Side-chain replacements in a minibinder against an Aspergillus CHAD domain-containing protein

A single tyrosine stands at one end of a largely helical site on the target, a CHAD domain-containing protein from Aspergillus. The rest of the site is rich in arginine, with leucines and acidic residues in between.

The target sequence is: MGDEVQSLPVEPATRKSLTQPRLTSLPFPAQHRVLRVLQQRLERSAFESIQKWHPQLGQSNGWDCAEKVELHMAFRALDRKRRTQPTSGSSEFPKKAVNQLRADIEGIRHAAVHRQLQDHRRLLHQLHSAREFATVWLGDPQCGMEIEQCQMRINRLFSGWKARTRRLQGNLAARMGCNRMPEDRRHQLLLLEATRRLLERTNHDCVGQVDYILQASFPSLYTKMRAGHAQHDK

The starting binder, 72 residues long, is: MSKEEKKAKLEKKVYKKMEKYVEKFLEKYIKMKDSLSPEELEEKQDEIDKMLDKLFKQLDKFFEKAEKIRKK

The two are predicted to dock like this:
């Protein structure tokens, strides 16, 4: 990102703001929804996994509902339990690999809570690490499969969004290069504004498409409305 | 009215027509997209691309018309 917002001049849109070539991330609202929902899905999976296979661990941490489980705390508690079990082999995993997974899992929560934009490659890596955590650490292969499908669809969406955005930017750039006269400035301004509105709509559609992918990928997060507020009980 | 003032007036008319065309196009474009689901948006991408091609082609025609007026 540049030092300053490109739209600071009095004009509604500037040439710089519309021709920036940095297409390394989904629009922030779209990416934030992926991270927020991913965090929620992992915390629910962690709660259910701990309730099923480690109920004393859940009790000692006061995790009597999914909403109380923080992703990084669940990772830490499970890592501690694995290292203290005689048959776990937890001491045999390389420290570097466990530290990397911890950083990736904590990074999901950190980015979601602090509203940080991730490069798309980083987002895909976070989804990959989330799949490993769900499958291997939580013993939840269904959640792992859901994350994998989400990752594939999000990556496909990014590629399409990138191509459409580049096409609009390319059309703008092709027509902006020959203006040498004051009267051509009016054509430039109209072209800039039209392109800005088209790009805005493209980003808006991307957000809606992310919502659709998330609802399709993680149906268990969206079925609790049928049962009202009660989702617990033994 | 000077020759240059007549040219400026004619160019202003071209700009006004161009602006009206763009607004009508964007209204139609947004309305069409509002009527589509995420799946339909993906399916109709070729049609959407053709609409955008027509927009840019028409903008080129407006630019050429204004340029001819200036060169007269």
């Amino acid at each position: 990102m540049g030092d300053e917002v490109q739209s600071l001049p009095v004009e509604p849109a500037t040439r710089k703001s519309l021709t920036q070539p940095r297409l390394t991330s989904l629009p922030f609202p779209a990416q934030h929804r992926v991270l927020r929902v991913l965090q929620q899905r992992l915390e629910r999976s962690a709660f259910e996994s701990i309730q099923k296979w480690h109920p004393q661990l859940g009790q000692s941490n006061g995790w009597d509902c999914a909403e109380k489980v923080e992703l990084h705390m669940a990772f830490r508690a499970l890592d501690r339990k694995r290292r203290t079990q005689p048959t776990s082999g937890s001491s045999e995993f390389p420290k570097k690999a466990v530290n990397q997974l911890r950083a990736d899992i904590e990074g999901i929560r950190h980015a979601a809570v602090h509203r940080q934009l991730q490069d798309h490659r980083r987002l895909l890596h976070q989804l990959h690490s989330a799949r490993e955590f769900a499958t291997v650490w939580l013993g939840d292969p269904q959640c792992g499969m859901e994350i994998e499908q989400c990752q594939m669809r999000i990556n496909r969406l990014f590629s399409g969004w990138k191509a459409r955005t580049r096409r609009l930017q390319g059309n703008l750039a092709a027509r902006m290069g020959c203006n040498r006269m004051p009267e051509d400035r009016r054509h430039q301004l109209l072209l800039l504004e039209a392109t800005r509105r088209l790009l805005e709509r493209t980003n808006h559609d991307c957000v809606g498409q992310v919502d659709y992918i998330l609802q399709a990928s993680f149906p268990s997060l969206y079925t609790k409305m049928r049962a009202g507020h009660a989702q617990h009980d033994k | 009215m000077s020759k240059e003032e007549k040219k400026a007036k004619l160019e202003k008319k071209v700009y006004k027509k161009m602006e009206k065309y763009v607004e009508k196009f964007l209204e139609k474009y947004i309305k069409m997209k509002d009527s589509l689901s995420p799946e339909e948006l993906e399916e109709k991408q070729d049609e959407i691309d053709k609409m955008l091609d027509k927009l840019f082609k028409q903008l080129d025609k407006f630019f050429e018309k204004a340029e001819k007026i200036r060169k007269k």

Every structure and every effect on binding described here comes from a model that predicts the complex and assesses its interface, not from measurement.

The binder meets the target with two helices. Its Leu26, Tyr29 and Leu52 gather around the target's Leu198, its Phe56 lies against Leu168, and several of its acidic residues pair with target arginines. Throughout, residues numbered up to 72 belong to the binder and those above 150 to the target. Each candidate is made from, and compared with, the best design so far.

1. Replacing Glu11 with Arg and Lys12 with Glu in the first helix gives a predicted gain. Glu11 sits near the target's like-charged Glu183, which Arg11 only grazes. Glu12 forms a salt bridge with Arg186, where lysine has no steady partner. Better charge matching at either position may be responsible, and both replacements are carried forward.

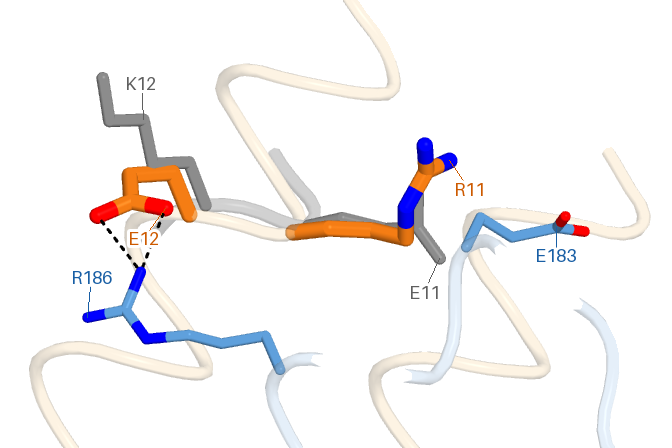
Glu11 to Arg and Lys12 to Glu, with old side chains in gray, new ones in orange, and the target's Glu183 and Arg186 in blue. The close-ups each come from a single predicted structure, whose polar contacts are dashed; some don't hold up in repeat predictions, and the text doesn't count them.

2. With Arg11 to Lys, Tyr29 to Phe and Phe56 to Glu, the modelled interface deteriorates sharply. Lys11 pairs with the target's Glu183, and Phe29 still rests on Leu198. In the second helix, Glu56 bonds to Arg167 and Asn171 but gives up the ring's packing against Leu168, Arg175 and Leu191. Putting a charge in this partly nonpolar patch is the likeliest cost.

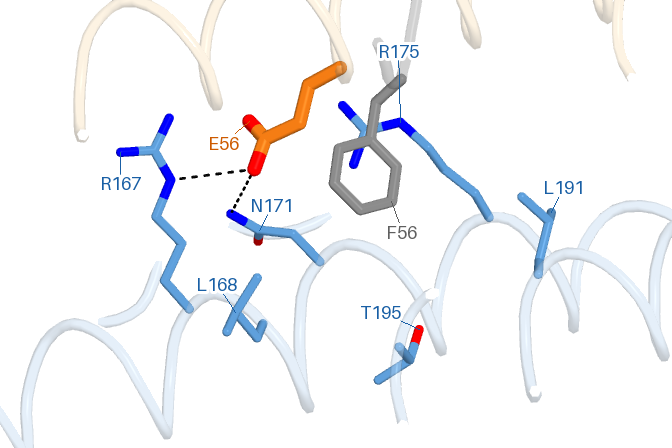
Phe56 to Glu among the target's Arg167, Leu168, Asn171, Arg175 and Leu191.

3. Leu26 to Glu, Tyr29 to Trp and Gln45 to Asn together bring a large predicted loss. Glu26 gains a salt bridge to the target's Arg197 but leaves Leu198. Trp29 keeps Leu198 and reaches Arg164, Arg201 and Asp205, while Asn45 hydrogen-bonds to Arg164. These additions apparently cannot offset the lost leucine packing and the broken pairing of the binder's Asp34 with Arg201.

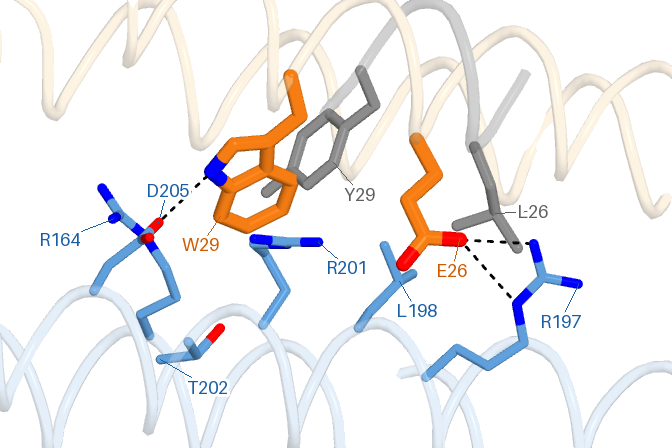
Tyr29 to Trp and Leu26 to Glu near the target's Arg164, Arg197, Leu198, Arg201 and Asp205.

4. After Glu23 to Asn, Leu26 to Gly and Tyr29 to Ala, predicted binding is far weaker. The model cannot place this candidate reliably, so its contacts are unknown. The replacements remove the side chains that meet the target's Arg197 and Leu198 at these positions, and glycine may also destabilize the first helix.

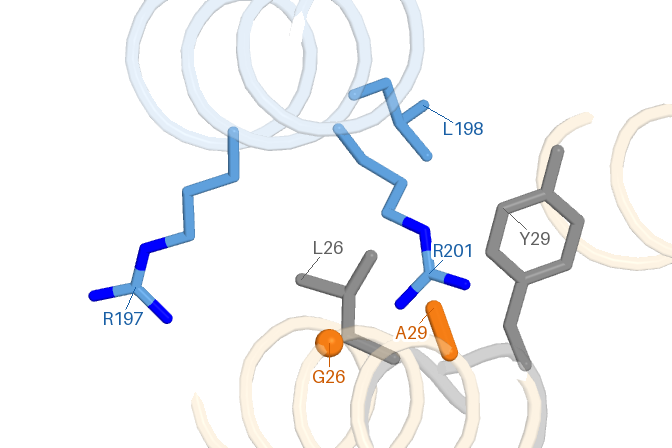
Leu26 to Gly and Tyr29 to Ala beside the target's Arg197, Leu198 and Arg201.

5. For Leu26 to Phe and Leu52 to Phe, one in each helix, the predicted effect is strongly negative. Phe26 adds the target's Arg201 to its contacts with Arg197 and Leu198, whereas Phe52 moves from Leu198 to Arg164 and Leu168. The binder shifts on the target, suggesting that the two rings do not fit the space the leucines occupy.

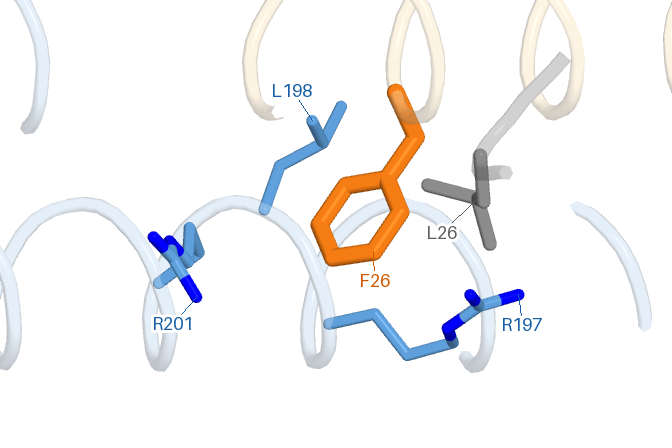
Leu26 to Phe against the target's Arg197, Leu198 and Arg201.

6. Ile30 to Phe with Leu41 to Lys leaves predicted binding about the same. The ring extends from the target's Arg201 onto Arg197 and Leu198. Lys41 trades packing against Asp205 for a salt bridge and touches Gln209, but it also approaches the positive Arg201, so attraction and repulsion may cancel. Neither replacement is kept.

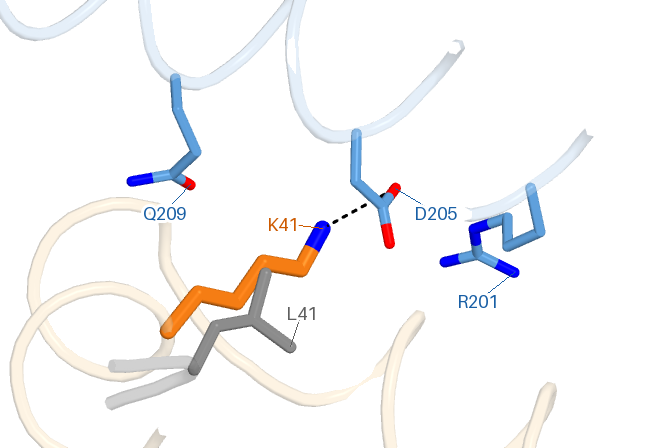
Leu41 to Lys with the target's Arg201, Asp205 and Gln209.

7. Glu12 to Gln and Phe56 to Thr produce a large predicted loss. Neutral Gln12 forfeits the salt bridge to the target's Arg186. Thr56 hydrogen-bonds to Asn171 and has a backbone hydrogen bond with Arg175, but no longer reaches Leu168 or Leu191. Either replacement could be responsible, although polar bonds again seem a poor substitute for the ring.

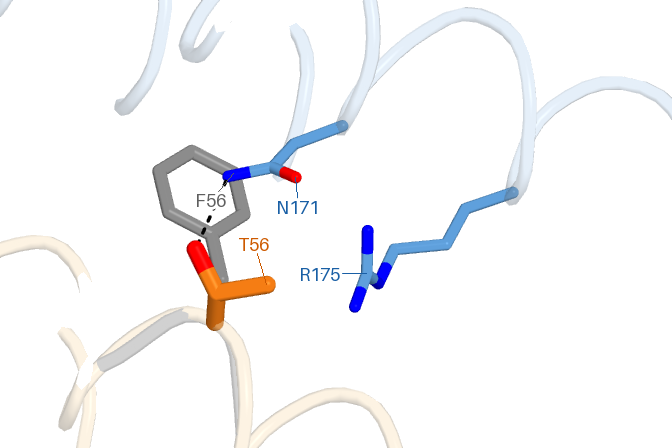
Phe56 to Thr near the target's Asn171 and Arg175, with the old binder laid onto the new pose.

8. The candidate carrying Glu23 to Met and Glu39 to Ile is predicted to be neutral, and is set aside. Met23 only brushes the target's Arg197, with which glutamate forms a salt bridge. Ile39 still lies against Tyr212 but cannot hydrogen-bond to it. Neither polar interaction appears essential, perhaps because water competes for such partners.

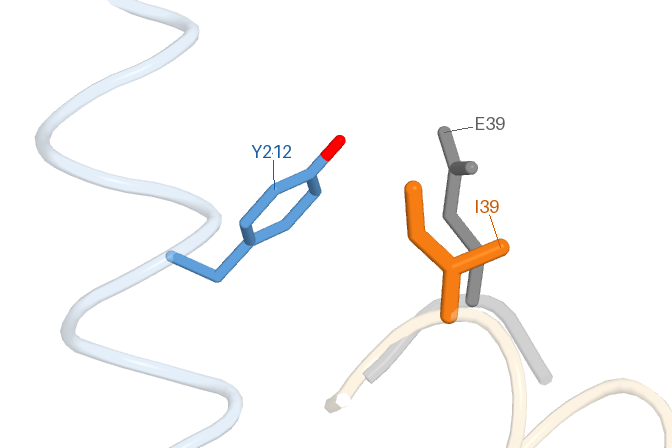
Glu39 to Ile beside the target's Tyr212.

9. With Lys33 to Tyr, Glu39 to Lys and Phe63 to His, the modelled interface deteriorates. Tyr33 exchanges a salt bridge to the target's Asp205 for packing and a hydrogen bond to Arg164. Lys39 stays on Tyr212 without the hydrogen bond. His63 holds none of the phenylalanine's contacts with Arg180, Asp184 and His187, a plausible but unisolated source of the loss.

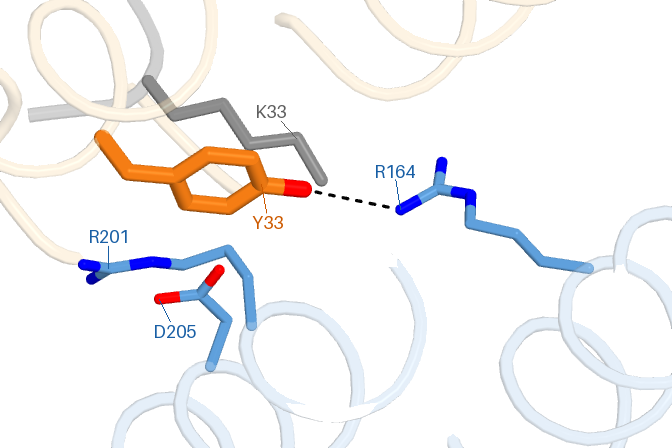
Lys33 to Tyr among the target's Arg164, Arg201 and Asp205.

10. Glu19 to Asp and Arg70 to Tyr weaken predicted binding. The shorter Asp19 hydrogen-bonds to the target's His187 instead of pairing with Arg186 and resting on Leu190. Tyr70, at the end of the second helix, abandons a salt bridge with Glu183 for the loop residues Arg180 and Met181. The binder repositions, possibly because both charge pairs are gone.

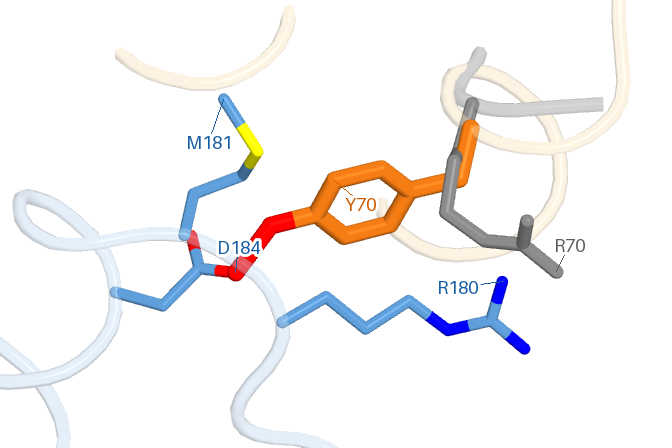
Arg70 to Tyr by the target's Arg180, Met181 and Asp184, with the old binder laid onto the new pose.

11. For Tyr15 to Lys, Glu23 to Gln and Glu42 to His, the predicted loss is large. Tyr15 lies against the target's Arg186 and His187 and hydrogen-bonds to the backbone of Glu183, whereas Lys15 retains only Arg186. Gln23 loses the Arg197 salt bridge, and position 42 stays peripheral. Since candidate 8 tolerates losing that bridge, the missing tyrosine is the more probable cause.

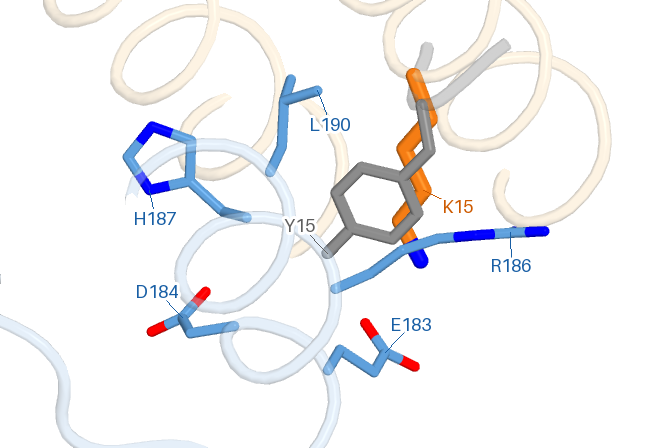
Tyr15 to Lys near the target's Glu183, Asp184, Arg186 and His187.

12. Ile30 to Phe, Glu42 to Met and Phe56 to Tyr make no appreciable predicted difference and are not retained. Phe30 adds contact with the target's Arg197, and Met42 settles against Gln209. Tyr56 preserves the packing against Leu168, Asn171, Arg175 and Leu191 and hydrogen-bonds to Thr195. The patch seems to accept a hydroxyl provided the ring remains.

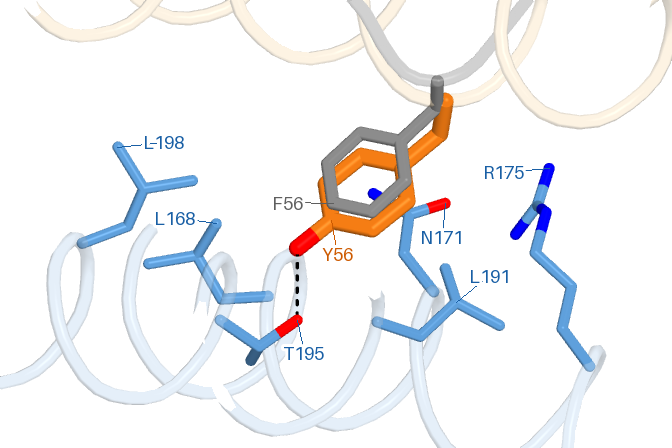
Phe56 to Tyr among the target's Leu168, Asn171, Arg175, Leu191 and Thr195.

13. Following Tyr29 to Val and Gln45 to Asp, the modelled interface deteriorates severely. Asp45 turns a marginal contact with the target's Arg164 into a salt bridge and a backbone hydrogen bond, but Val29 falls short of Leu198. The lost packing, perhaps compounded by valine's low helix propensity, probably outweighs the new charge pair.

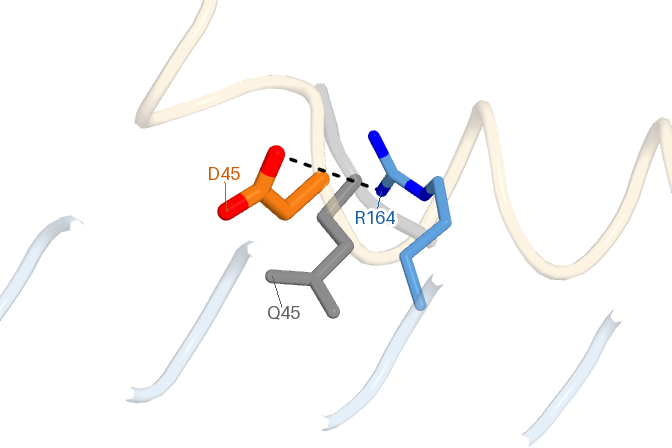
Gln45 to Asp facing the target's Arg164.

14. Glu12 to Asp and Ile30 to Val have a negative predicted effect. Each side chain loses a carbon, yet Asp12 still pairs with the target's Arg186 and Val30 still meets Arg201, so these contacts do not explain the result. Elsewhere, the binder's Tyr15 loses its hydrogen bond to Glu183 and its Leu41 leaves Asp205, which may reflect a poorer fit.

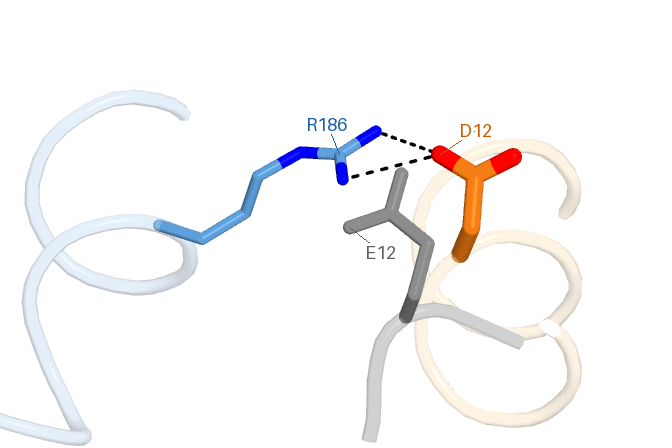
Glu12 to Asp opposite the target's Arg186.

15. With Lys33 to Asn and Asp49 to Trp, predicted binding is weaker. Asn33 hydrogen-bonds to the target's Arg164 in place of the lysine's contacts with Arg201 and Asp205. Trp49 covers Ala163 and Arg167 but cannot reproduce the aspartate's salt bridge to Arg167. The cost could lie at either position.

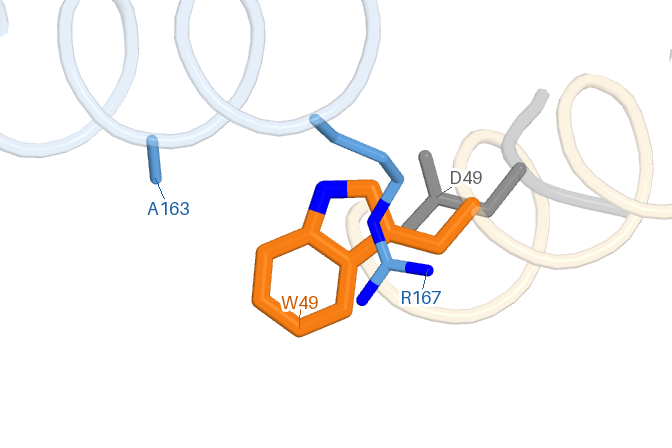
Asp49 to Trp over the target's Ala163 and Arg167.

16. Asp34 to Tyr, Leu55 to Gln and Phe56 to Val result in a large predicted loss. No dependable arrangement of the complex emerges, so only the old contacts can be read: Asp34 pairs with the target's Arg201, Leu55 grazes Leu198, and Phe56 covers Leu168 and Leu191. The outcome agrees with the other removals of that ring, without isolating it.

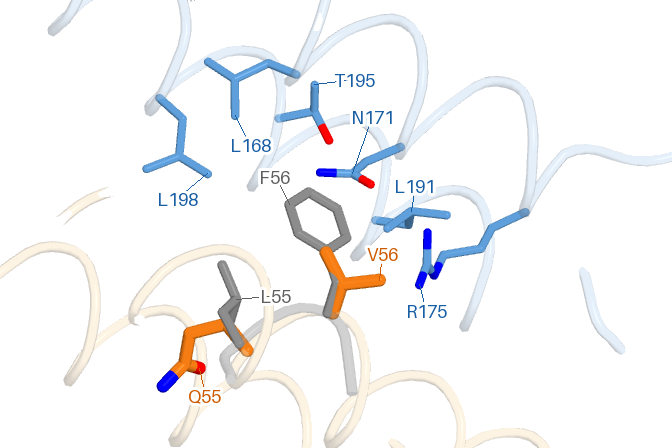
Phe56 to Val and Leu55 to Gln near the target's Leu168, Leu191 and Leu198, with the candidate laid onto the earlier design's pose.

17. Leu41 to His, Glu42 to Tyr and Asp60 to Gln leave predicted binding essentially unchanged. His41 touches the target's Gln209 as well as Asp205, and Tyr42 spreads across Arg153, Arg156, Tyr212 and Ile213. Gln60 reduces the salt bridge with Arg175 to a hydrogen bond, which may offset the added packing. Candidate 1 remains the best design so far.

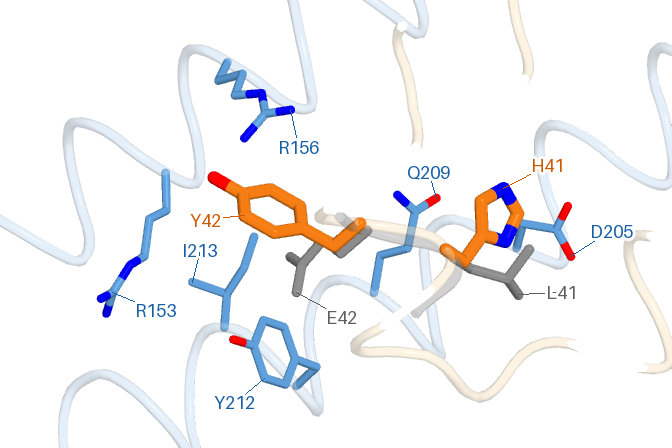
Glu42 to Tyr and Leu41 to His near the target's Arg153, Arg156, Asp205, Gln209 and Tyr212, with the old binder laid onto the new pose.

18. With Val22 to Ile, Ile30 to Phe and Lys33 to Leu, all in the first helix, the modelled interface improves. Val22 rests on the target's Ala194, whereas Ile22 only skims Ala194 and Leu191. Phe30 spans Arg197, Leu198 and Arg201, and Leu33 stays against Arg201 without the Asp205 salt bridge. Nonpolar side chains may suit the hydrocarbon stems of these arginines. Phe30 also appears in two neutral candidates, however, so it cannot take the credit alone. All three replacements are kept.

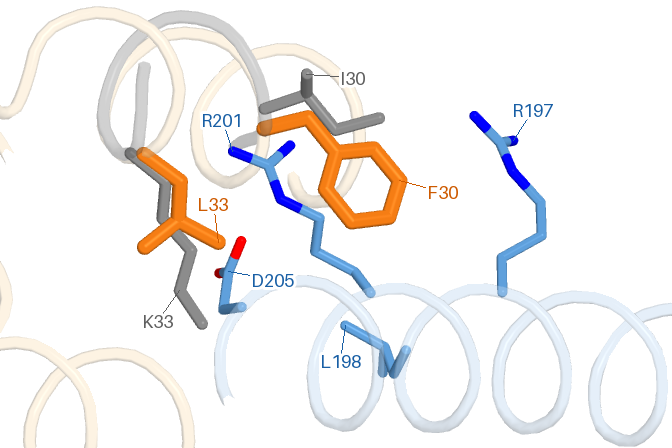
Ile30 to Phe and Lys33 to Leu with the target's Arg197, Leu198, Arg201 and Asp205.

Candidate 18 is the best design overall. It carries Arg11, Glu12, Ile22, Phe30 and Leu33, its interface is modelled with confidence, and its predicted binding is far stronger than that of the starting design.

Its sequence is: MSKEEKKAKLREKVYKKMEKYIEKFLEKYFKMLDSLSPEELEEKQDEIDKMLDKLFKQLDKFFEKAEKIRKK

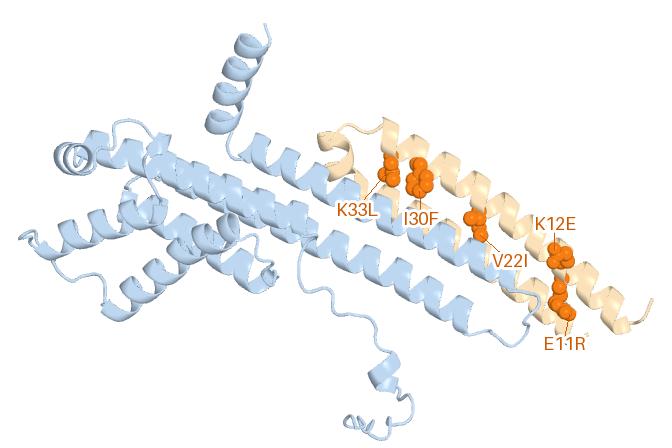
The whole final complex, with the target in pale blue, the binder in pale orange, and side chains that differ from the start as orange spheres.

Because the replacements come in groups, the preferences of individual positions are inferences. The predictions favor a nonpolar center on the binder: Leu26 and Tyr29 against the target's Leu198, Leu52 nearby, and Phe or Tyr at position 56 over Leu168. They also favor Phe30 and Leu33 along Arg201, in combination with Ile22. Toward the target's loop, they support keeping the binder's Tyr15 and Phe63 and matching charges, with Arg11 facing Glu183, and Glu12 and Glu19 facing Arg186. Binder positions 23, 39, 41, 42 and 60 appear more permissive. The predictions disfavor removing the rings at positions 15, 29 and 56, enlarging both central leucines, and, most consistently, trading packing on the target's leucines for new hydrogen bonds or salt bridges.